# Fitting a nanobody to a DUF4440 domain

A protein surface that mixes aromatic side chains with exposed backbone poses two chemical problems at once. A binder must cover the nonpolar groups closely, and it must offer hydrogen bonds to the polar groups from which it strips water. The target here, a DUF4440 domain-containing protein from Pseudomonadota, presents such a site, made of a helix, a glycine-rich loop and strands bearing aromatic rings.

Target sequence: MTLQALQAAVADLNLRWDAAFNRGDAAALAALYDEQGAVLPAGGNAALGSAQIEALFAGAIDQGLHNHRIEQHAVIGDSEVATQRGRWSAQANGEGGLQTFSGHLTMVYRRQPDRSWRLITHIWN

Starting nanobody: EVQLVESGGGLVQPGGSLRLSCAASGFTFEFYAMSWVRQAPGKGLEWVAVIGGFFDPTDYVDSVKGRFTISRDNAKKSLYLQMNSLRAEDTAVYYCARPFFFRNPKRLDFDVRGQGTLVTVSS

In silico complex, binder last:
Amino acid sequence: MTLQALQAAVADLNLRWDAAFNRGDAAALAALYDEQGAVLPAGGNAALGSAQIEALFAGAIDQGLHNHRIEQHAVIGDSEVATQRGRWSAQANGEGGLQTFSGHLTMVYRRQPDRSWRLITHIWN
Amino acid sequence: EVQLVESGGGLVQPGGSLRLSCAASGFTFEFYAMSWVRQAPGKGLEWVAVIGGFFDPTDYVDSVKGRFTISRDNAKKSLYLQMNSLRAEDTAVYYCARPFFFRNPKRLDFDVRGQGTLVTVSS
């Protein structure tokens, strides 16, 4: 698998992630993860497995977080395992008006038997 | 429906102690950092303390360091503030608050707070 093909595959996953979050579809978000995937949020406990990951992102959507965007900076890997380094941003209305949140993220993916990719680890700050 | 319900406030003499509690419901409590904030009479809201998830550090406003201890019990979905060596300037309504999910908060960045519990420190 070429680096360009890997970069394109990760970029597509980022677009699908943002689309699912921004339409409020926590189930579609959880479906992007492996059934034994892990999400490591800033300032909280890990969410382990599909049900906890769905509940975690349902909570974020319920807080009014919106306009999520992933900015891909680097991708490395092979045909079986890949990782990205990037940034994220999102918005929510707080007491002082619209707030913008941002930080760094790392996502790790595993290739599936059907040649799709699923997230196995997702962490941000 | 997200709910945060504070309790444990009251009248106490300077140098005394109180323990505040906050019962949380309607969300997965253990996934969130939690904060205490307070509002003195006629003043704006002030951040007091924050506790993160399982291995996250606690932090405090300088004026309460060494006197106040924030803690949580995830099994009981409860947040606590142990307040020792209380001073007149600690008089305030104390609120339990849930910070925004995507960021470690140090400040007044929260989406929900409770109704508050009044602490009065007076001789």

All structures and binding effects described here come from computed models of the complex, and none has been measured. Residues are numbered sequentially along each chain, without an antibody scheme. Each mutant is compared with the parent, meaning the highest-ranked design so far, and all mutations are in the binder.

## CDR2 and the central CDR3 contacts

G52→N adds an amide side chain in CDR2, where the glycine only grazes target G43. Computed binding goes down. The model cannot place this mutant reliably, so the cause is uncertain, though asparagine may be a poor match for the nearby loop backbone.

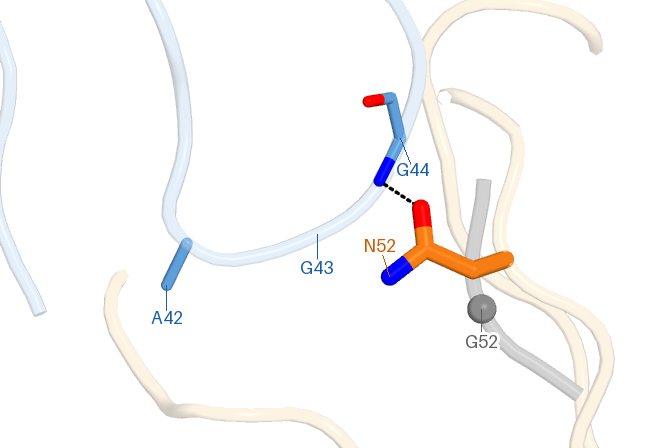
G52→N, with the old residue in gray, the new one in orange and target A42, G43 and G44 in blue. These views use one predicted model apiece and draw its polar contacts as dashes; the text counts only contacts that most of the models share.

In CDR3, F102→Y adds a hydroxyl to a ring that lies against target F21, L65, H68, W88, A90 and W124. The old residue's backbone also hydrogen-bonds to target W124. The mutant ranks far lower. No dependable structure emerges, but the likely cost is burying a hydroxyl in a largely nonpolar pocket.

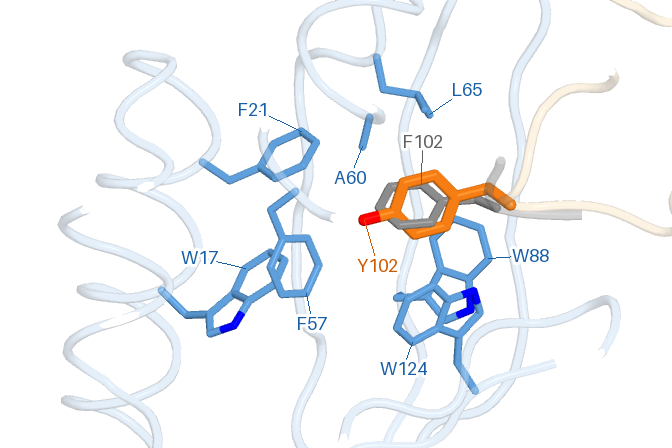
F102→Y among target W17, F21, F57, A60, L65, W88 and W124.

R98→T shortens a residue at the base of CDR3 that rests against target Q63. Computed binding drops sharply, and the binding mode becomes uncertain. Threonine probably lacks the reach to maintain that contact or to support the loop as arginine does.

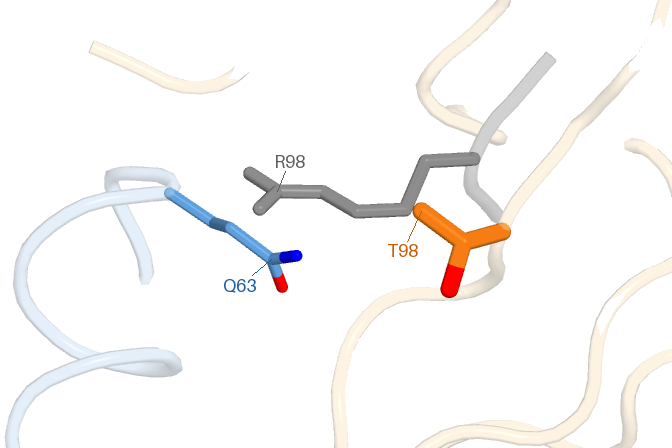
R98→T beside target Q63.

G53→S alters a CDR2 glycine that lightly brushes target G43, G44 and N45. The rank is essentially unchanged, and the parent is kept. Serine finds no lasting partner. Elsewhere, binder Y32 gains a hydrogen bond to the target G59 backbone and binder F101 meets target L65, while binder R98 and F110 lose their contacts with target Q63 and E95, respectively. These shifts may cancel.

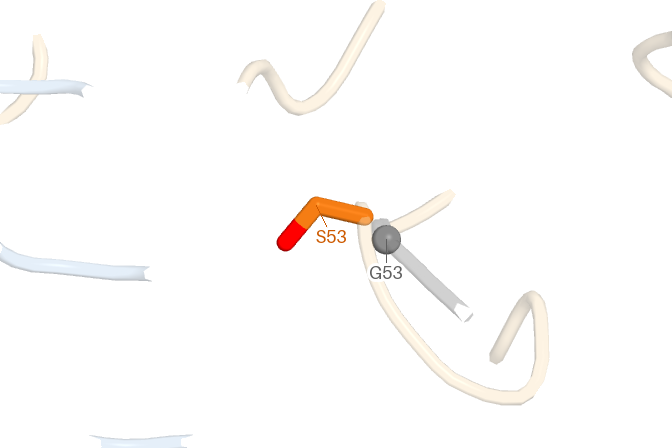
G53→S, with the old binder laid onto the new pose and no target residue near enough to draw.

F100→G removes a CDR3 ring that contacts target Q63, A92, G94 and F101. The result is a large fall in computed binding, with no reliable placement on the target. Lost nonpolar contact and a more flexible loop could both contribute.

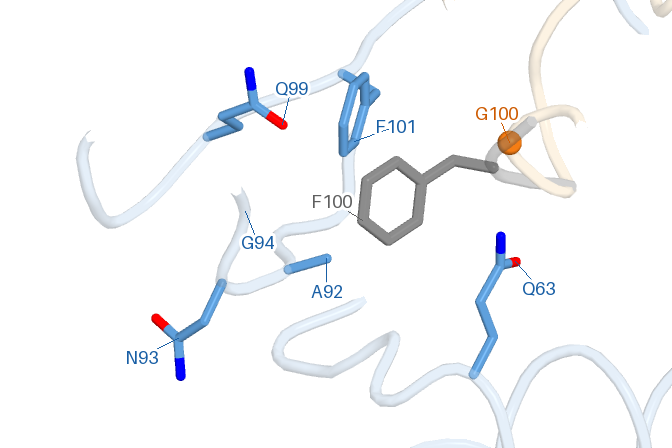
F100→G near target Q63, A92, G94 and F101.

## Around target Q63 and the neighbouring pocket

Y32→K replaces a CDR1 ring at the edge of contact with target G59, A60 and Q63. This mutant ranks lower, and its orientation is unresolved. Such light contacts hardly explain the loss, although the ring may help organize the binder's loops.

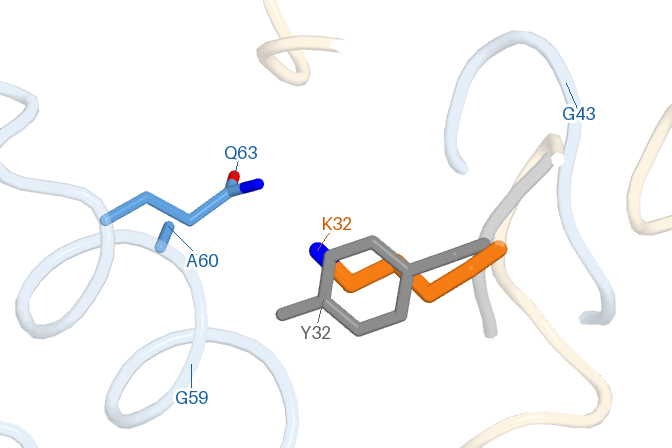
Y32→K laid onto the parent's pose, with target G43, G59, A60 and Q63.

R98→K keeps the positive charge of the arginine that lies against target Q63. Computed binding goes down steeply, leaving no trustworthy model of the complex. Since neither lysine nor threonine substitutes, the shape and hydrogen bonding of the guanidinium group probably matter beyond its charge.

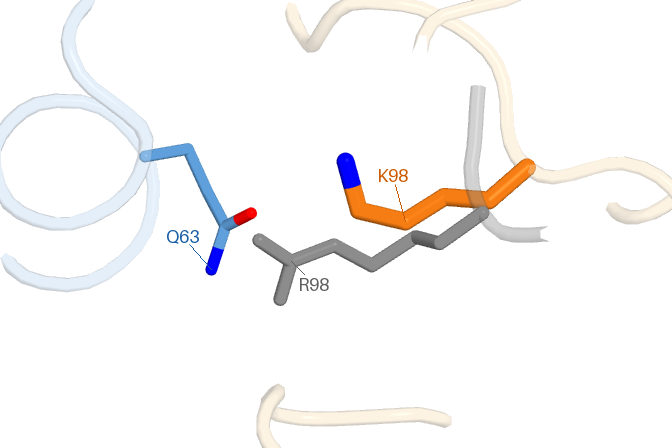
R98→K beside target Q63.

R98→K/F101→M/F102→L/R103→K changes much of CDR3. In the parent, R98 touches target Q63, F102 fills the aromatic pocket, and R103 lies on target F101. The binder's own F101 contacts target P41, L56, F57, A60 and W124, and its backbone hydrogen-bonds to target Q63. The combination ranks far lower and has no settled pose. R98→K could account for this alone, so little can be inferred about the other mutations.

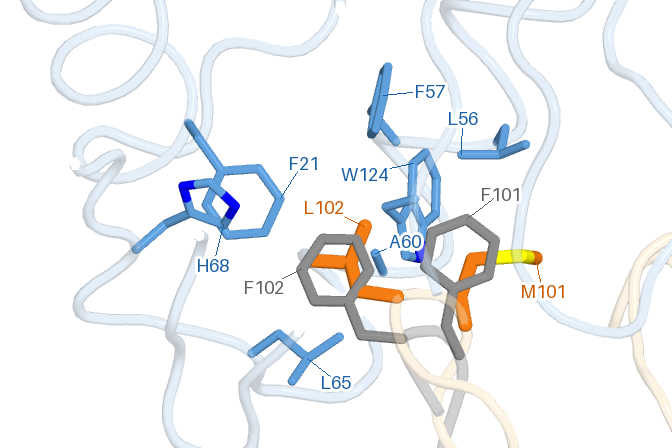
F102→L and F101→M, with target F21, L56, F57, A60, L65, H68 and W124.

Y32→T/F101→L/F110→K/D111→V replaces both binder rings beside target A60, Y32 and F101, and two residues later in CDR3. Of these, F110 contacts target E95, and D111 touches and hydrogen-bonds to target Q63. Computed binding falls a long way. The complex is too uncertain to inspect, and the loss of the rings cannot be separated from that of the hydrogen bond.

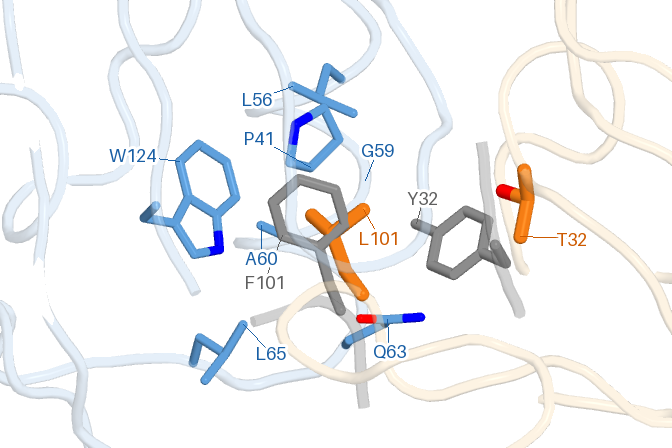
F101→L and Y32→T, with target P41, L56, G59, A60, Q63, L65 and W124.

T28→Y/A33→D/G53→D/F102→H spans all three CDRs. Binder T28 has no consistent partner, A33 and G53 skim the target's glycine-rich loop, and F102 occupies the pocket. The mutant ranks far below the parent and cannot be placed with confidence. A polar histidine in the pocket is a plausible cause, as are new carboxylates near the loop's carbonyls, but neither is isolated.

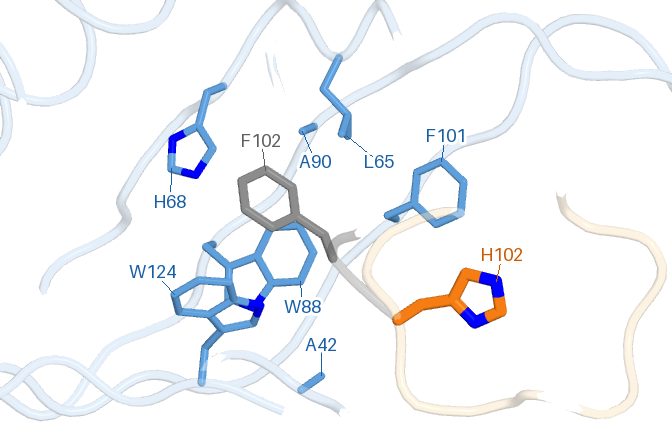
F102→H among target A42, L65, H68, W88, A90, F101 and W124.

D111→T changes only the aspartate that touches and hydrogen-bonds to target Q63. There is a large drop in computed binding. Although no firm pose is available, this suggests that threonine's hydroxyl cannot stand in for the carboxylate, either as a partner for the glutamine or as a support for CDR3.

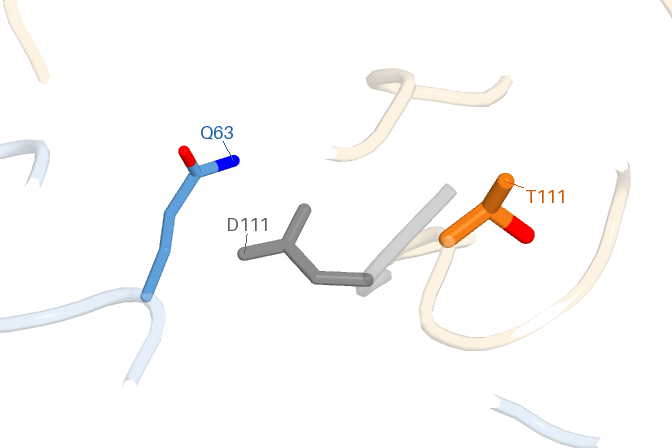
D111→T laid onto the parent's pose, beside target Q63.

In T28→H/F31→Y/D56→N/P99→T, two of the old residues, T28 in CDR1 and D56 in CDR2, make no persistent target contact. Binder F31 rests on target L56, and the backbone of binder P99 hydrogen-bonds to target Q63. The mutant ranks lower, with its geometry in doubt. Removing proline may loosen CDR3, but the other mutations could share the cost. The starting nanobody remains the parent.

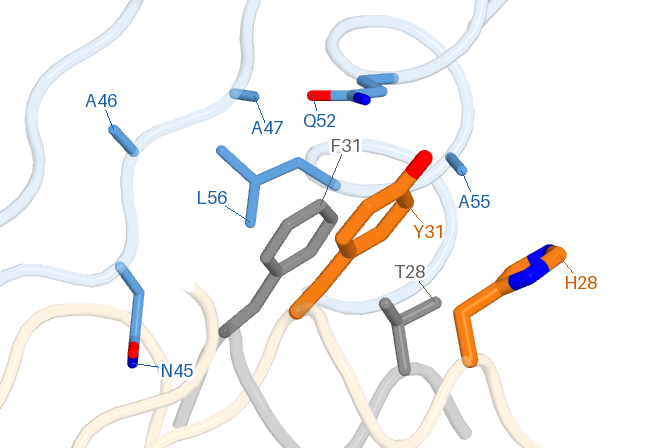
F31→Y and T28→H, with target N45, A46, A47, Q52, A55 and L56.

## CDR3 between the helix and the strands

R103→G removes a long, charged CDR3 side chain that lies on target F101. Computed binding goes up, and this mutant becomes the parent. Glycine makes only glancing contact with the target ring, and binder F110 loses its contact with target E95. These losses do not explain the gain. Glycine may allow an easier turn next to the pocket-filling F102.

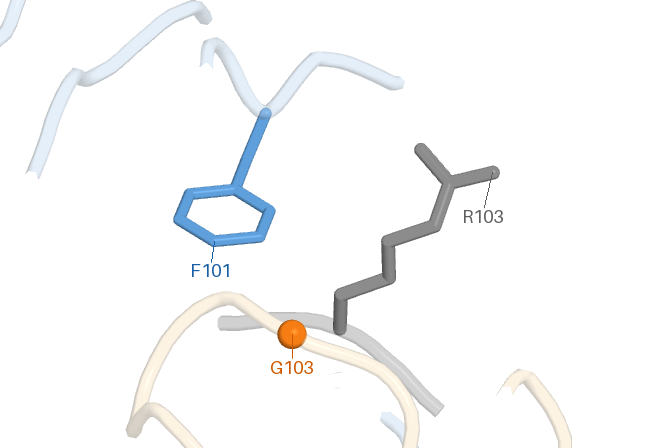
R103→G beside target F101.

On that background, F101→I puts a branched aliphatic side chain in place of the binder ring that touches target P41, L56, F57, A60 and W124. The mutant ranks far higher and is carried forward. Isoleucine sits against target L56, G59 and A60 and retains the backbone hydrogen bond to target Q63. Binder F54 gains contacts with target A47 and L56, and binder F100 with target L65, while binder F102 loses touch with target F101. The smaller residue seems to fit the helix in a way that lets neighbouring rings settle onto the target.

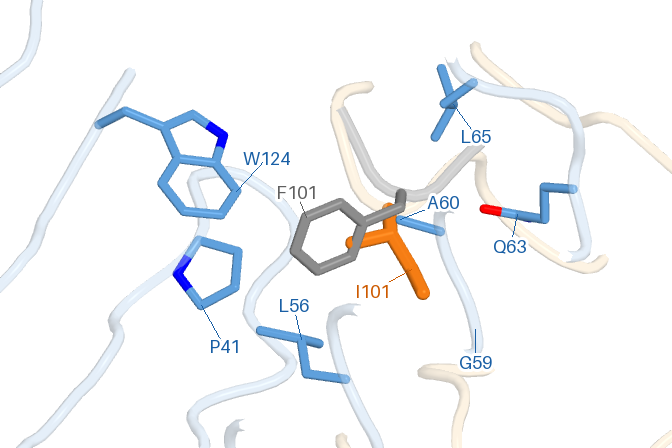
F101→I, with target P41, L56, G59, A60, Q63, L65 and W124.

D109→W introduces a large ring where a CDR3 aspartate contacts target F101. Computed binding falls steeply, so the aspartate stays. Tryptophan still touches target F101, and binder R113 gains a salt bridge with target E95. However, the binder F31 backbone loses its hydrogen bond to target N45, and binder Y32 loses both its packing and its hydrogen bond at target G59. The added bulk may tilt the nanobody and lift CDR1 away.

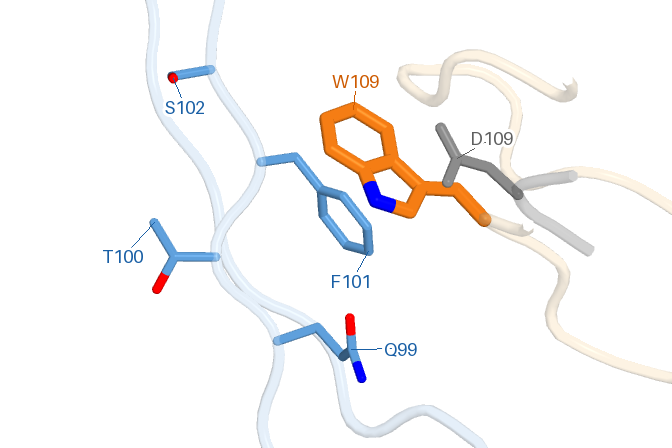
D109→W near target Q99, T100, F101 and S102.

## CDR1 and CDR2 at the glycine-rich loop

F31→Y/G52→Y/G53→P/P57→S is made in the parent carrying G103 and I101. There, binder F31 touches target A55, the backbones of binder F31 and G53 hydrogen-bond to target N45, binder G52 brushes target G44 and N45, and binder P57 just reaches target G44. The mutant ranks higher, and all four mutations are kept.

Binder Y52 now lies along target G43, G44 and N45 and hydrogen-bonds to the G43 backbone. Binder P53 meets target N45, Y31 contacts target A55 and A58, and S57 remains marginal. Binder F55 gains contact with target Q52 and F102 regains target F101, while binder A33 and F54 leave target N45 and F100 leaves target Q63. A flat tyrosine ring may cover the exposed loop backbone as asparagine at position 52 cannot, but no single mutation can be credited.

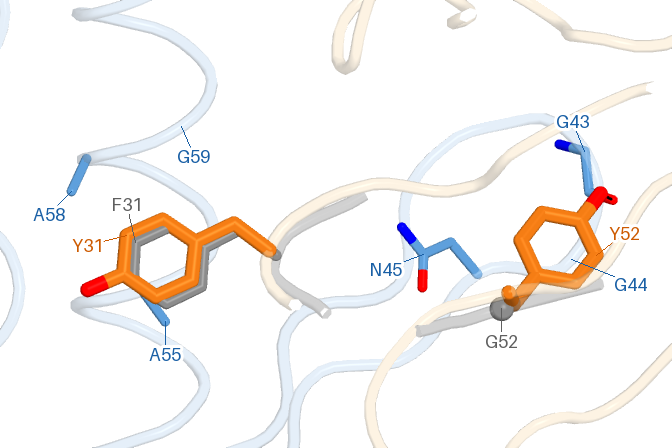
F31→Y and G52→Y, with target G43, G44, N45, A55, A58 and G59.

## The assembled interface

The highest-ranked design carries F31→Y/G52→Y/G53→P/P57→S/F101→I/R103→G. Its computed binding is far above that of the starting nanobody, and its interface is predicted with confidence.

Final sequence: EVQLVESGGGLVQPGGSLRLSCAASGFTFEYYAMSWVRQAPGKGLEWVAVIYPFFDSTDYVDSVKGRFTISRDNAKKSLYLQMNSLRAEDTAVYYCARPFIFGNPKRLDFDVRGQGTLVTVSS

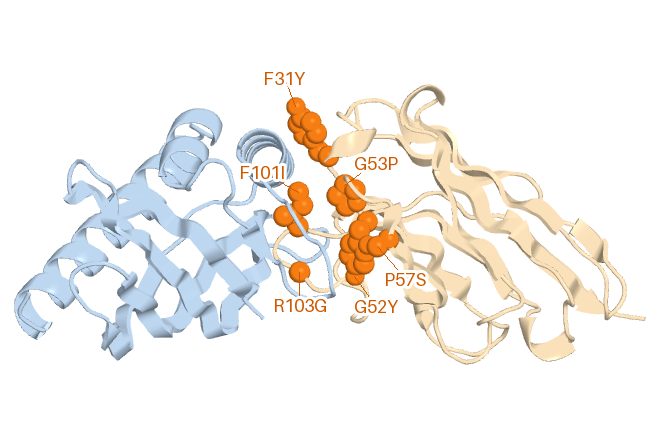
The whole final complex, with the target in pale blue, the binder in pale orange and side chains that differ from the start as orange spheres.

The predictions favor a nonpolar CDR3 core with a distinct shape at each position. Binder F100 lies against target L65, A92 and F101, isoleucine suits position 101 beside the helix better than phenylalanine does, and binder F102 fills the pocket lined by target F21, W88 and W124. Glycine is preferred to arginine at binder position 103. Target Q63 is the polar focus, hydrogen-bonding to binder D111 and the backbones of P99 and I101. Arginine is favored at binder position 98, although it is not among the final design's direct contacts.

Around this core, the models favor binder Y31, Y32, F54 and F55 along the helix and adjoining loop, with Y52 and P53 over the glycine-rich segment, though the support for Y31, Y52 and P53 comes only from a combined mutant. They disfavor a hydroxyl on the pocket ring at binder position 102, loss of the ring at 100, lysine at 32, asparagine at 52, tryptophan at 109, and the tested replacements for R98 and D111, even one that conserves charge.